Interface review of a minibinder against inositol monophosphatase

The starting design is a 65-residue minibinder that lays its first strand alongside a strand of the target, an inositol monophosphatase from Actinomycetes. All structures and outcomes here are computed predictions, not measurements.

Target sequence: MIDEVAQILVDAAEIAIRPRFRRLDSSQIQEKAPSDLVTVADREAEQLISRGLLKVLDIPVVGEESAAEDPSCLSALSAQSCWVVDPIDGTSNFVAGRREYAVMVAGVREH

Starting design: MIRIFIYIDGKVVIFEIESSEKDLEKLLELMKEAFKKVKKDILSGKIKDKFVRYKWSDGDFEPIF

The two are predicted to dock like this:
Amino acid sequence: MIDEVAQILVDAAEIAIRPRFRRLDSSQIQEKAPSDLVTVADREAEQLISRGLLKVLDIPVVGEESAAEDPSCLSALSAQSCWVVDPIDGTSNFVAGRREYAVMVAGVREH
Amino acid sequence: MIRIFIYIDGKVVIFEIESSEKDLEKLLELMKEAFKKVKKDILSGKIKDKFVRYKWSDGDFEPIF
Repeated sequence: MIDEVAQILVDAAEIAIRPRFRRLDSSQIQEKAPSDLVTVADREAEQLISRGLLKVLDIPVVGEESAAEDPSCLSALSAQSCWVVDPIDGTSNFVAGRREYAVMVAGVREH
Repeated sequence: MIRIFIYIDGKVVIFEIESSEKDLEKLLELMKEAFKKVKKDILSGKIKDKFVRYKWSDGDFEPIF
């Protein structure tokens, strides 16, 4: 499980994030609120990670971007176990071409 | 238990925390705090391994070899 999840993050970064580092145009960047950015890389990475996580352990997934768009996704947190996805933490650094960003997942288990 | 996986600059760091936290905003904040604790060491090259584990110990994160 641990190795599989780690590989999912590596793969999502290589497919959705690193090819876009310092290669985004303005149409690929959205400011959701002051200093709160999201890009096509964030959205694609969340989809790739979520799909991969379900193959490792078929439990509910809530993503930072998905929850913002559809609060019903928060029902995942009521389950005994769930996945939480933050596809790019530090999106403003990513957009600025700075390396200070991360791809993050948490496995949350009630017991 | 919460197990946090963080990909930074070609490396994956794993944190293990004993917690019953279920609030999304608090979980995301916990993940961001974990990132903050390792960000400098990863980007400066102090941590050379591609795969590093930490656990919560006495109010701080401690590496597991």

Binder Met1, Arg3, Phe5 and Tyr7 form backbone hydrogen bonds with target Arg109, Gly107, Val105 and Val103, respectively. On one face of this shared sheet, binder Phe5 and Tyr7 meet the target's N-terminal helix. On the other, the binder's first helix runs from Leu24, near target Val62 and Leu74, through Met31 and Phe35 to Leu43, beside target Arg99 and Glu100. Substitutions always refer to the binder, and each variant is compared with the parent, the best design up to that point.

Tyr7Trp/Ile14Ser leaves predicted affinity about as it is. The larger ring at strand position 7 keeps tyrosine's contacts and adds target Arg18 and Tyr101, while Ser14, on the second strand, gives up a marginal contact with target Ile2. The extra aromatic surface brings no evident net benefit, and the starting design remains the parent.

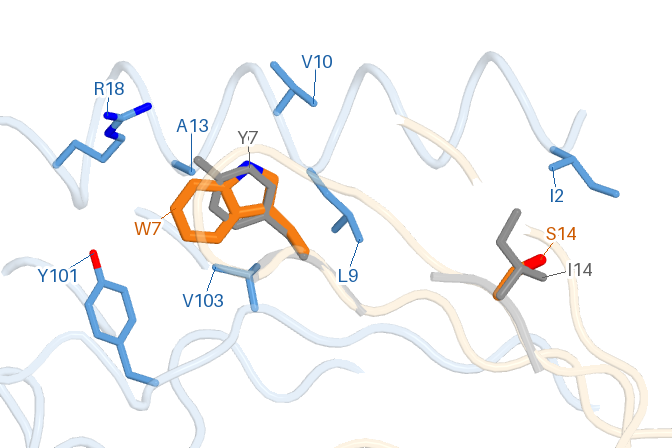
Tyr7Trp/Ile14Ser near target Ile2, Arg18 and Tyr101, with old side chains in gray, new ones in orange and target residues in blue. These views use one predicted model apiece and draw its polar contacts as dashes; the text counts only contacts that most of the models share.

Tyr7Glu/Leu24Phe/Phe35Ala is predicted to bind tighter than the parent. Phe24 keeps leucine's contacts with target Val62 and Leu74 and extends to Glu64, Ala67, Leu77 and Val84, suggesting that this largely hydrophobic pocket had room to spare. Glu7 still touches target Leu9 and Val10 but leaves Ala13 and the Val103 side chain. Ala35 gives up most of the old ring's packing, while binder Lys32 and Lys39 gain salt bridges to target Glu64 and Asp89, respectively. No substitution can be credited alone, and all three enter the new parent.

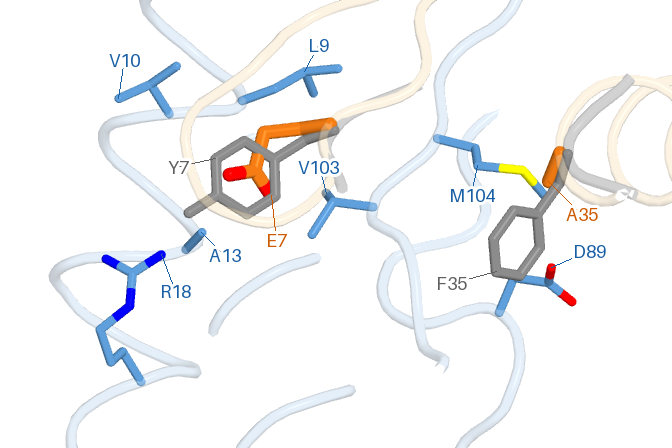
Tyr7Glu and Phe35Ala with target Leu9, Val10, Asp89 and Met104.

Glu7Leu/Ile8Met/Met31Ile appears, in the models, to compromise binding severely. Leu7 adds packing against target Val103, and Met8 reaches Glu100 and Tyr101. Ile31, however, only grazes the target sheet where methionine lay across Val84, Met104, Val105 and Ala106, plausibly because a shorter, branched side chain cannot span the gap from the helix. Binder Lys22 also loses its hydrogen bonds to the target backbone.

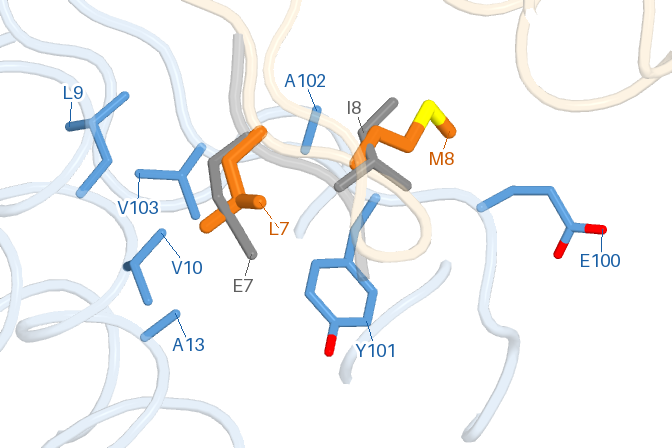
Glu7Leu and Ile8Met with target Leu9, Val10 and Glu100 through Val103.

The Ile8Met/Val12Ala variant is predicted to associate less readily than the parent. Met8 trades isoleucine's steady contact with target Ala102 for glancing ones along Arg99 through Ala102. Ala12, on the second strand, still touches target Ala6, and binder Leu43 loses target Arg99. Both substitutions remove a beta-branched residue from a strand, which may leave the sheet less well set.

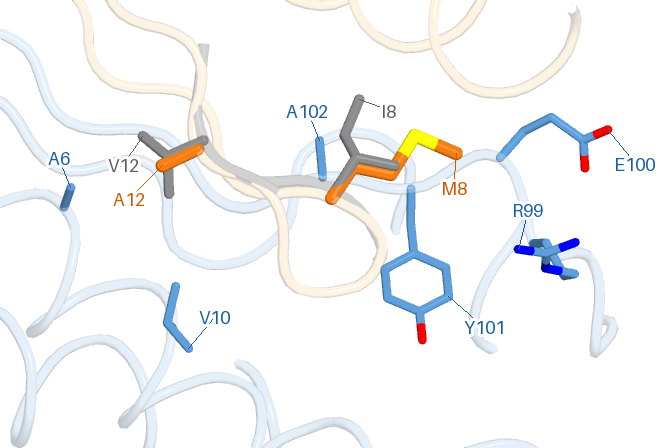
Ile8Met/Val12Ala with target Ala6, Val10 and Arg99 through Ala102.

For Val12Ile/Lys22Arg, we would expect stronger binding than the parent's. Ile12 stays branched and reaches target Val10 as well as Ala6. In the loop before the binder helix, Arg22 keeps lysine's hydrogen bonds to the backbone of target Leu77 and Ala79, adds Gln80, and rests against Val108. A guanidinium group can serve several backbone carbonyls at once, which probably suits this site. Both substitutions are carried into the new parent.

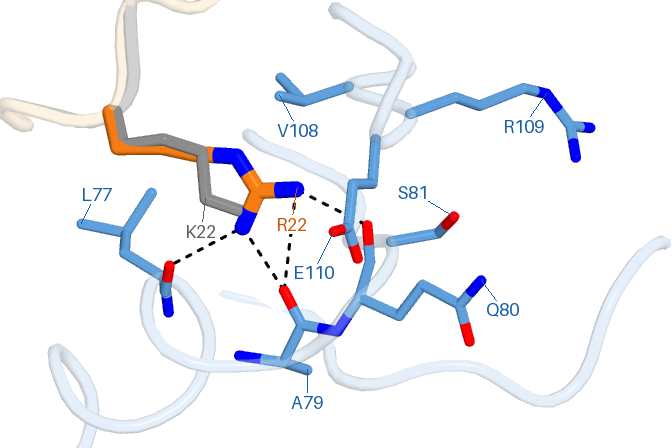
Lys22Arg with target Leu77, Ala79, Gln80 and Val108.

As a pair, Phe5Gln/Ile6Thr appears to disfavor binding in the prediction. Gln5 preserves the strand pairing and the contact with target Val5 but loses Ile2, while Thr6 still meets target Met104. Binder Ile12 and Phe51 also lose contacts with the target's N-terminal helix. Polar side chains seem a poor match for these nonpolar surfaces.

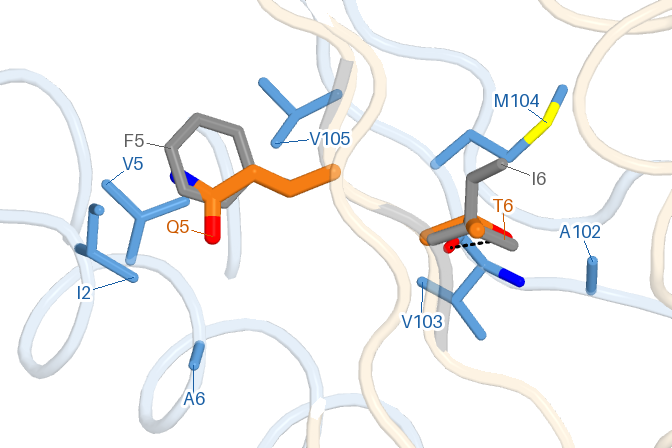
Phe5Gln/Ile6Thr with target Ile2, Val5 and Met104.

Leu28Lys/Ala35Lys weakens predicted affinity. Both helix positions had only marginal contacts. Now Lys28 forms a salt bridge with target Glu64, and Lys35 engages Asp89 through both charge and backbone while lying against Ala102 and Met104. But binder Lys32 and Phe24 lose target Glu64, and binder Met31 loses target Val84, so the new charges may displace useful interactions.

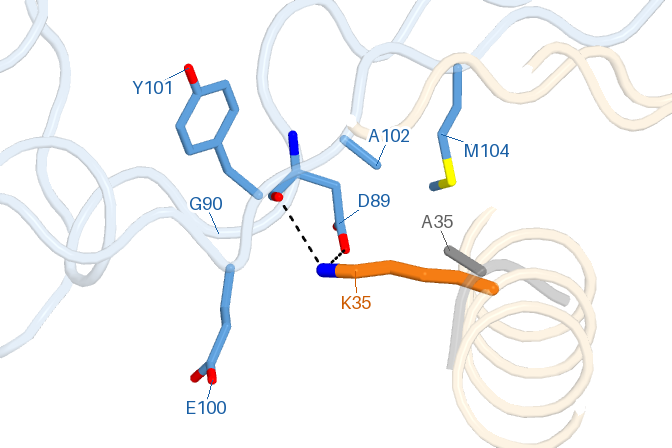
Ala35Lys with target Asp89, Ala102 and Met104.

Asp9Glu/Lys32Arg is predicted to bind about the same as the parent, which is retained. Glu9, in the loop after the first strand, keeps the salt bridge to target Arg99. On the helix, Arg32 pairs only with target Glu64, whereas lysine also reached Asp86 and Asp89. Both charges are conserved, which may matter more here than the exact pairing.

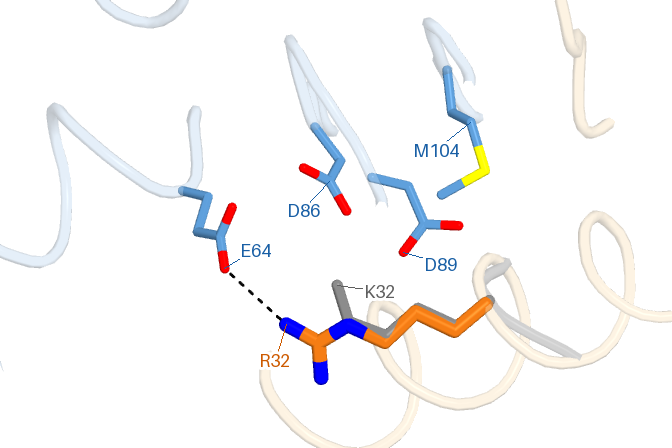
Lys32Arg with target Glu64, Asp86 and Asp89.

In the models, Leu28Lys/Lys32Arg/Ala35Lys appears to compromise binding. Lys28 again takes target Glu64, while Arg32 and Lys35 both converge on Asp89. Binder Lys39 loses that partner, and the packing around binder Phe24 and Met31 thins as before. Arginine at 32 does not rescue the added lysines, which seem to compete with existing residues for the same carboxylates.

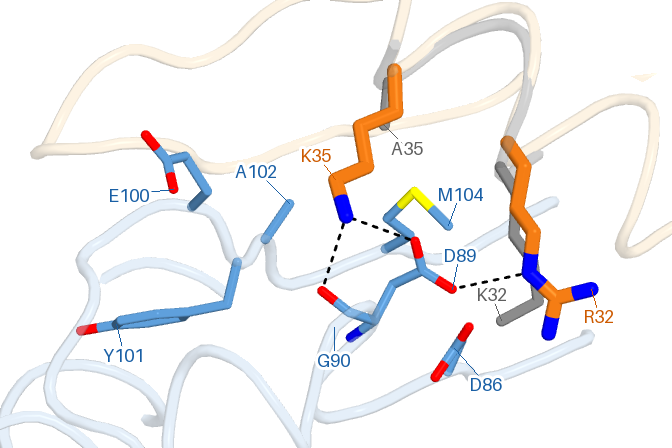
Ala35Lys and Lys32Arg with target Asp86, Asp89 and Met104.

The Ile8Leu/Leu28His variant is predicted to associate about as readily as the parent. Leu8 keeps the contact with target Ala102. His28 settles against target Glu64 and hydrogen bonds to Asp86, where leucine hardly reached. In exchange, binder Lys32 loses its Glu64 salt bridge and Phe24 loses target Glu64 and Ala67. Gains and losses may cancel, and the parent stands.

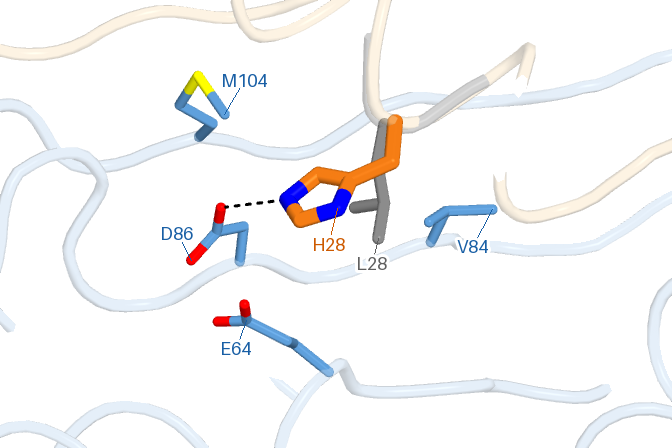
Leu28His with target Glu64, Val84 and Asp86.

For Phe5Leu/Ile6Trp, we would expect much weaker binding. Leu5 shifts from target Ile2 toward Ala6 and Leu9, and Trp6 adds Ala102 to its Met104 contact. Farther off, binder Lys39 and Leu43 lose their packing on the target's Arg99–Glu100 loop. The bulky indole may push the binder helix away, though the loss of the ring at position 5 could also be responsible.

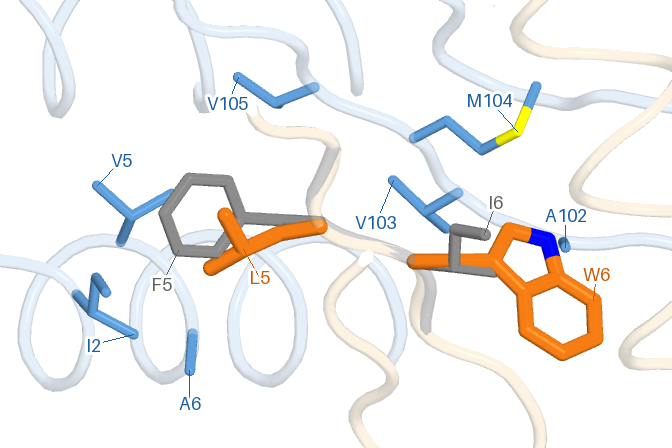
Phe5Leu/Ile6Trp with target Ile2, Val5, Ala102 and Met104.

Taken together, Lys32Arg/Ala35Lys/Arg53Leu appears to disfavor binding in the prediction. Arg32 pairs with target Glu64 and Asp89 but drops Asp86, and Leu53, on the third strand, gives up a faint contact with target Ile2. Lys35 again claims target Asp89, while binder Lys39 loses Asp89 and Tyr101 and binder Leu43 loses Arg99. With position 28 unchanged this time, suspicion falls on Lys35, although it is not isolated.

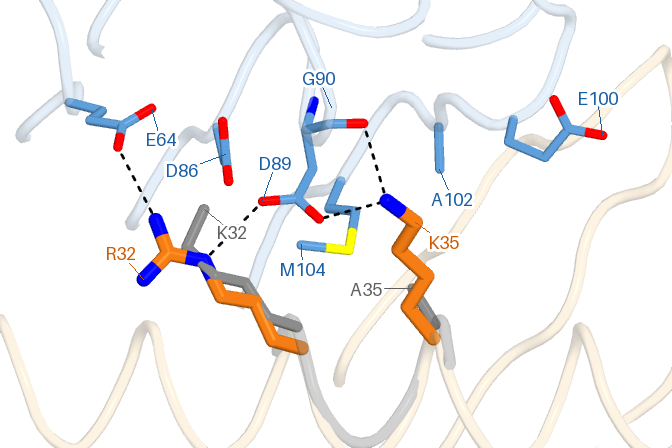
Lys32Arg and Ala35Lys with target Glu64, Asp86 and Asp89.

Gly10His/Arg22Gln/Leu43Ala lowers predicted affinity. His10, in the first loop, gains packing against target Arg18. The shorter, neutral Gln22 loses arginine's hydrogen bonds to target Leu77, Ala79 and Gln80, and Ala43 no longer reaches Arg99 or Glu100. Loosening both ends of the helix probably outweighs the new contact.

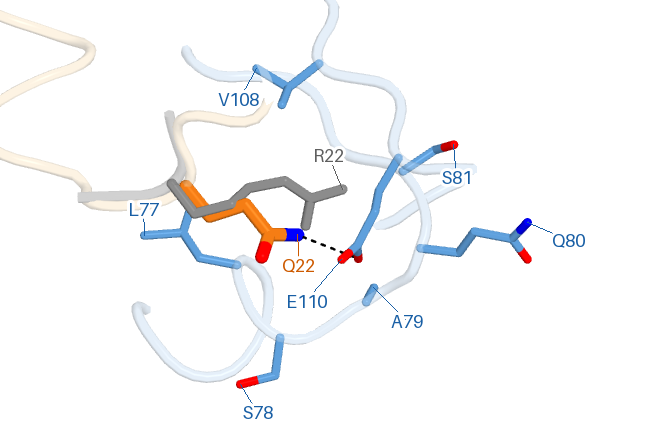
Arg22Gln with target Leu77, Ala79, Gln80 and Glu110.

Ile8Val/Lys32Arg/Leu43Asp is predicted to bind more weakly than the parent. Val8 still meets target Ala102, and Arg32 keeps only Glu64, as it did in an earlier neutral variant. Asp43 loses leucine's hold on target Arg99 and Glu100 and forms no salt bridge in return. Position 43 seems to need a nonpolar surface against these side chains.

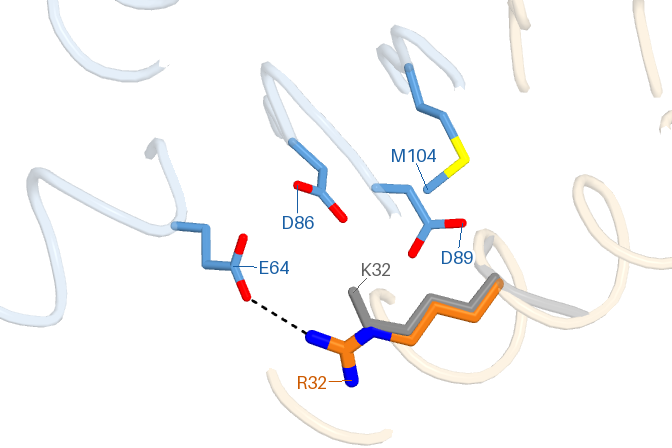
Lys32Arg with target Glu64, Asp86 and Asp89.

The models suggest that Met1Ile/Phe24Met/Leu43Ile compromises binding. Ile1 keeps the backbone bond to target Arg109, and Ile43 keeps leucine's partners. Met24 retains target Val62, Leu74, Leu77 and Val84 but loses Glu64 and Ala67. This is the clearest contact loss, consistent with a pocket better filled by a broad ring than by a flexible chain.

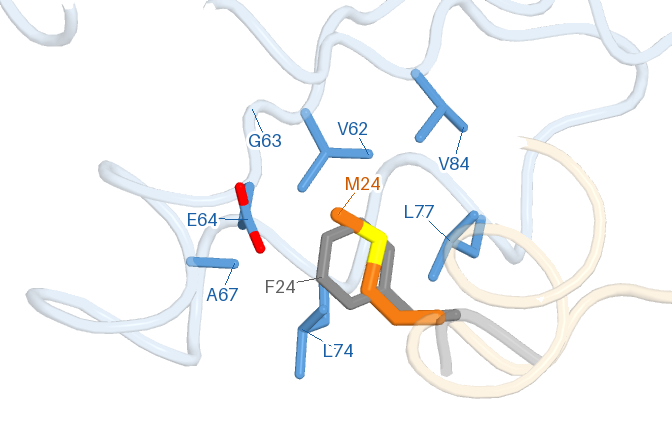
Phe24Met with target Val62, Glu64, Ala67, Leu74, Leu77 and Val84.

The Met1Ile/Glu7Asp variant is predicted to associate less readily. Both positions keep their strand pairing, but Asp7, one methylene shorter, touches target Leu9 without reaching Val10. Aspartate is also a poorer strand former. Either effect could contribute, as could Ile1, which is shared with the previous variant and shows no contact change to explain a loss.

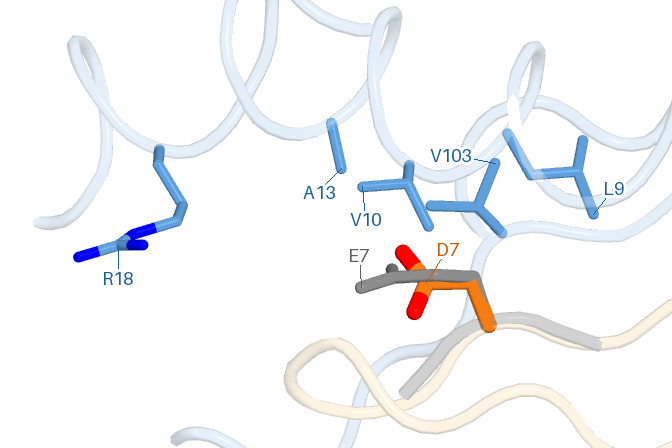
Glu7Asp with target Leu9, Val10 and Val103.

For Phe5Leu/Arg22Ala, we would expect binding far weaker than the parent's. Leu5 again loses target Ile2 while picking up Ala6. Ala22 cannot make arginine's side-chain hydrogen bonds and only brushes target Leu77. Binder Ile12 and Phe24 shed contacts too, and new packing by binder Leu27, Leu28 and Phe51 evidently does not compensate.

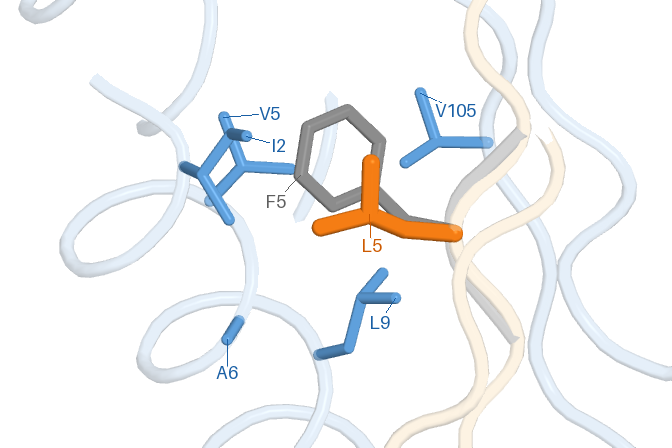
Phe5Leu with target Ile2, Val5, Ala6 and Leu9.

As a set, Arg3Leu/Phe5Tyr/Met31Trp appears strongly to disfavor binding in the prediction. On the strand, Leu3 and Tyr5 keep the old contacts, and Tyr5 adds packing against target Val105. Trp31 stays on the target sheet but loses Val84, and binder Arg22 lets go of target Ala79, Gln80 and Val108. The large ring may shift the helix and its preceding loop, but the contacts do not establish the cause.

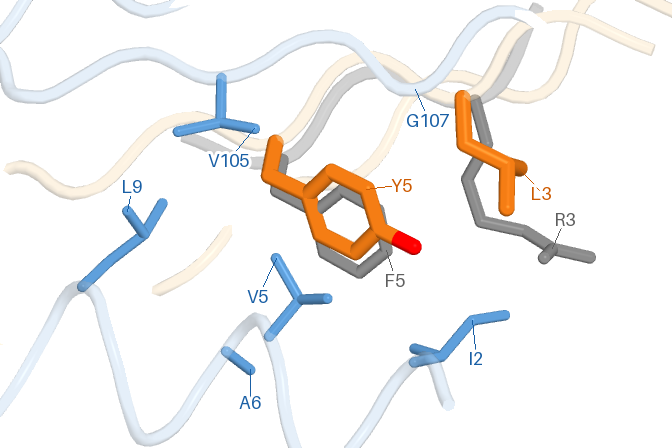
Phe5Tyr and Arg3Leu with target Ile2, Val5, Val105 and Gly107.

The best design overall carries Tyr7Glu/Val12Ile/Lys22Arg/Leu24Phe/Phe35Ala. It is predicted to bind better than the starting design, and its interface is modelled with confidence.

Final design: MIRIFIEIDGKIVIFEIESSERDFEKLLELMKEAAKKVKKDILSGKIKDKFVRYKWSDGDFEPIF

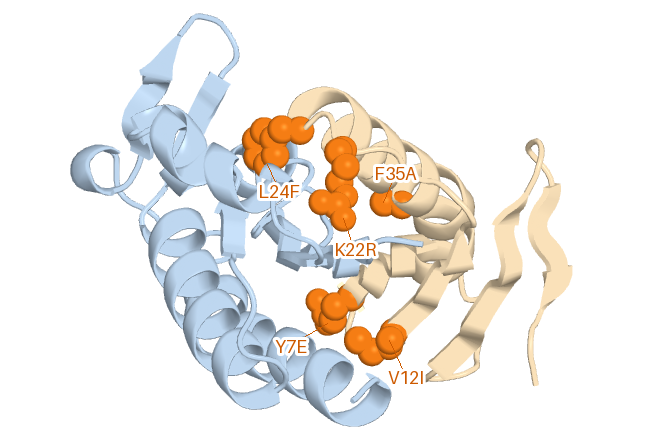
The final complex, with the target in pale blue, the binder in pale orange and side chains that differ from the start as orange spheres.

The predictions favor a binder that pairs its first strand with target Val103 through Arg109 and covers both faces of that sheet. Because substitutions came in groups, the preferences at individual positions are inferences. Toward the target's N-terminal helix, they favor phenylalanine at binder position 5, glutamate at 7 and isoleucine at 12. On the other face, they favor isoleucine at 6, an aromatic ring at 24 in the pocket around target Val62 and Leu74, an unbranched methionine at 31, a small residue at 35, and leucine at 43 against target Arg99 and Glu100.

Among the polar contacts, the predictions favor arginine at binder position 22 for the backbone of target Leu77, Ala79 and Gln80, an acid at 9 for target Arg99, and positive charges at 32 and 39 for the acidic patch of Glu64, Asp86 and Asp89. They argue against extra lysines at 28 and 35, tryptophan at 6 or 31, methionine at 8, shorter side chains at 22, alanine or aspartate at 43, and replacing Phe5. A new contact is worth little in these models if it costs one the binder already has.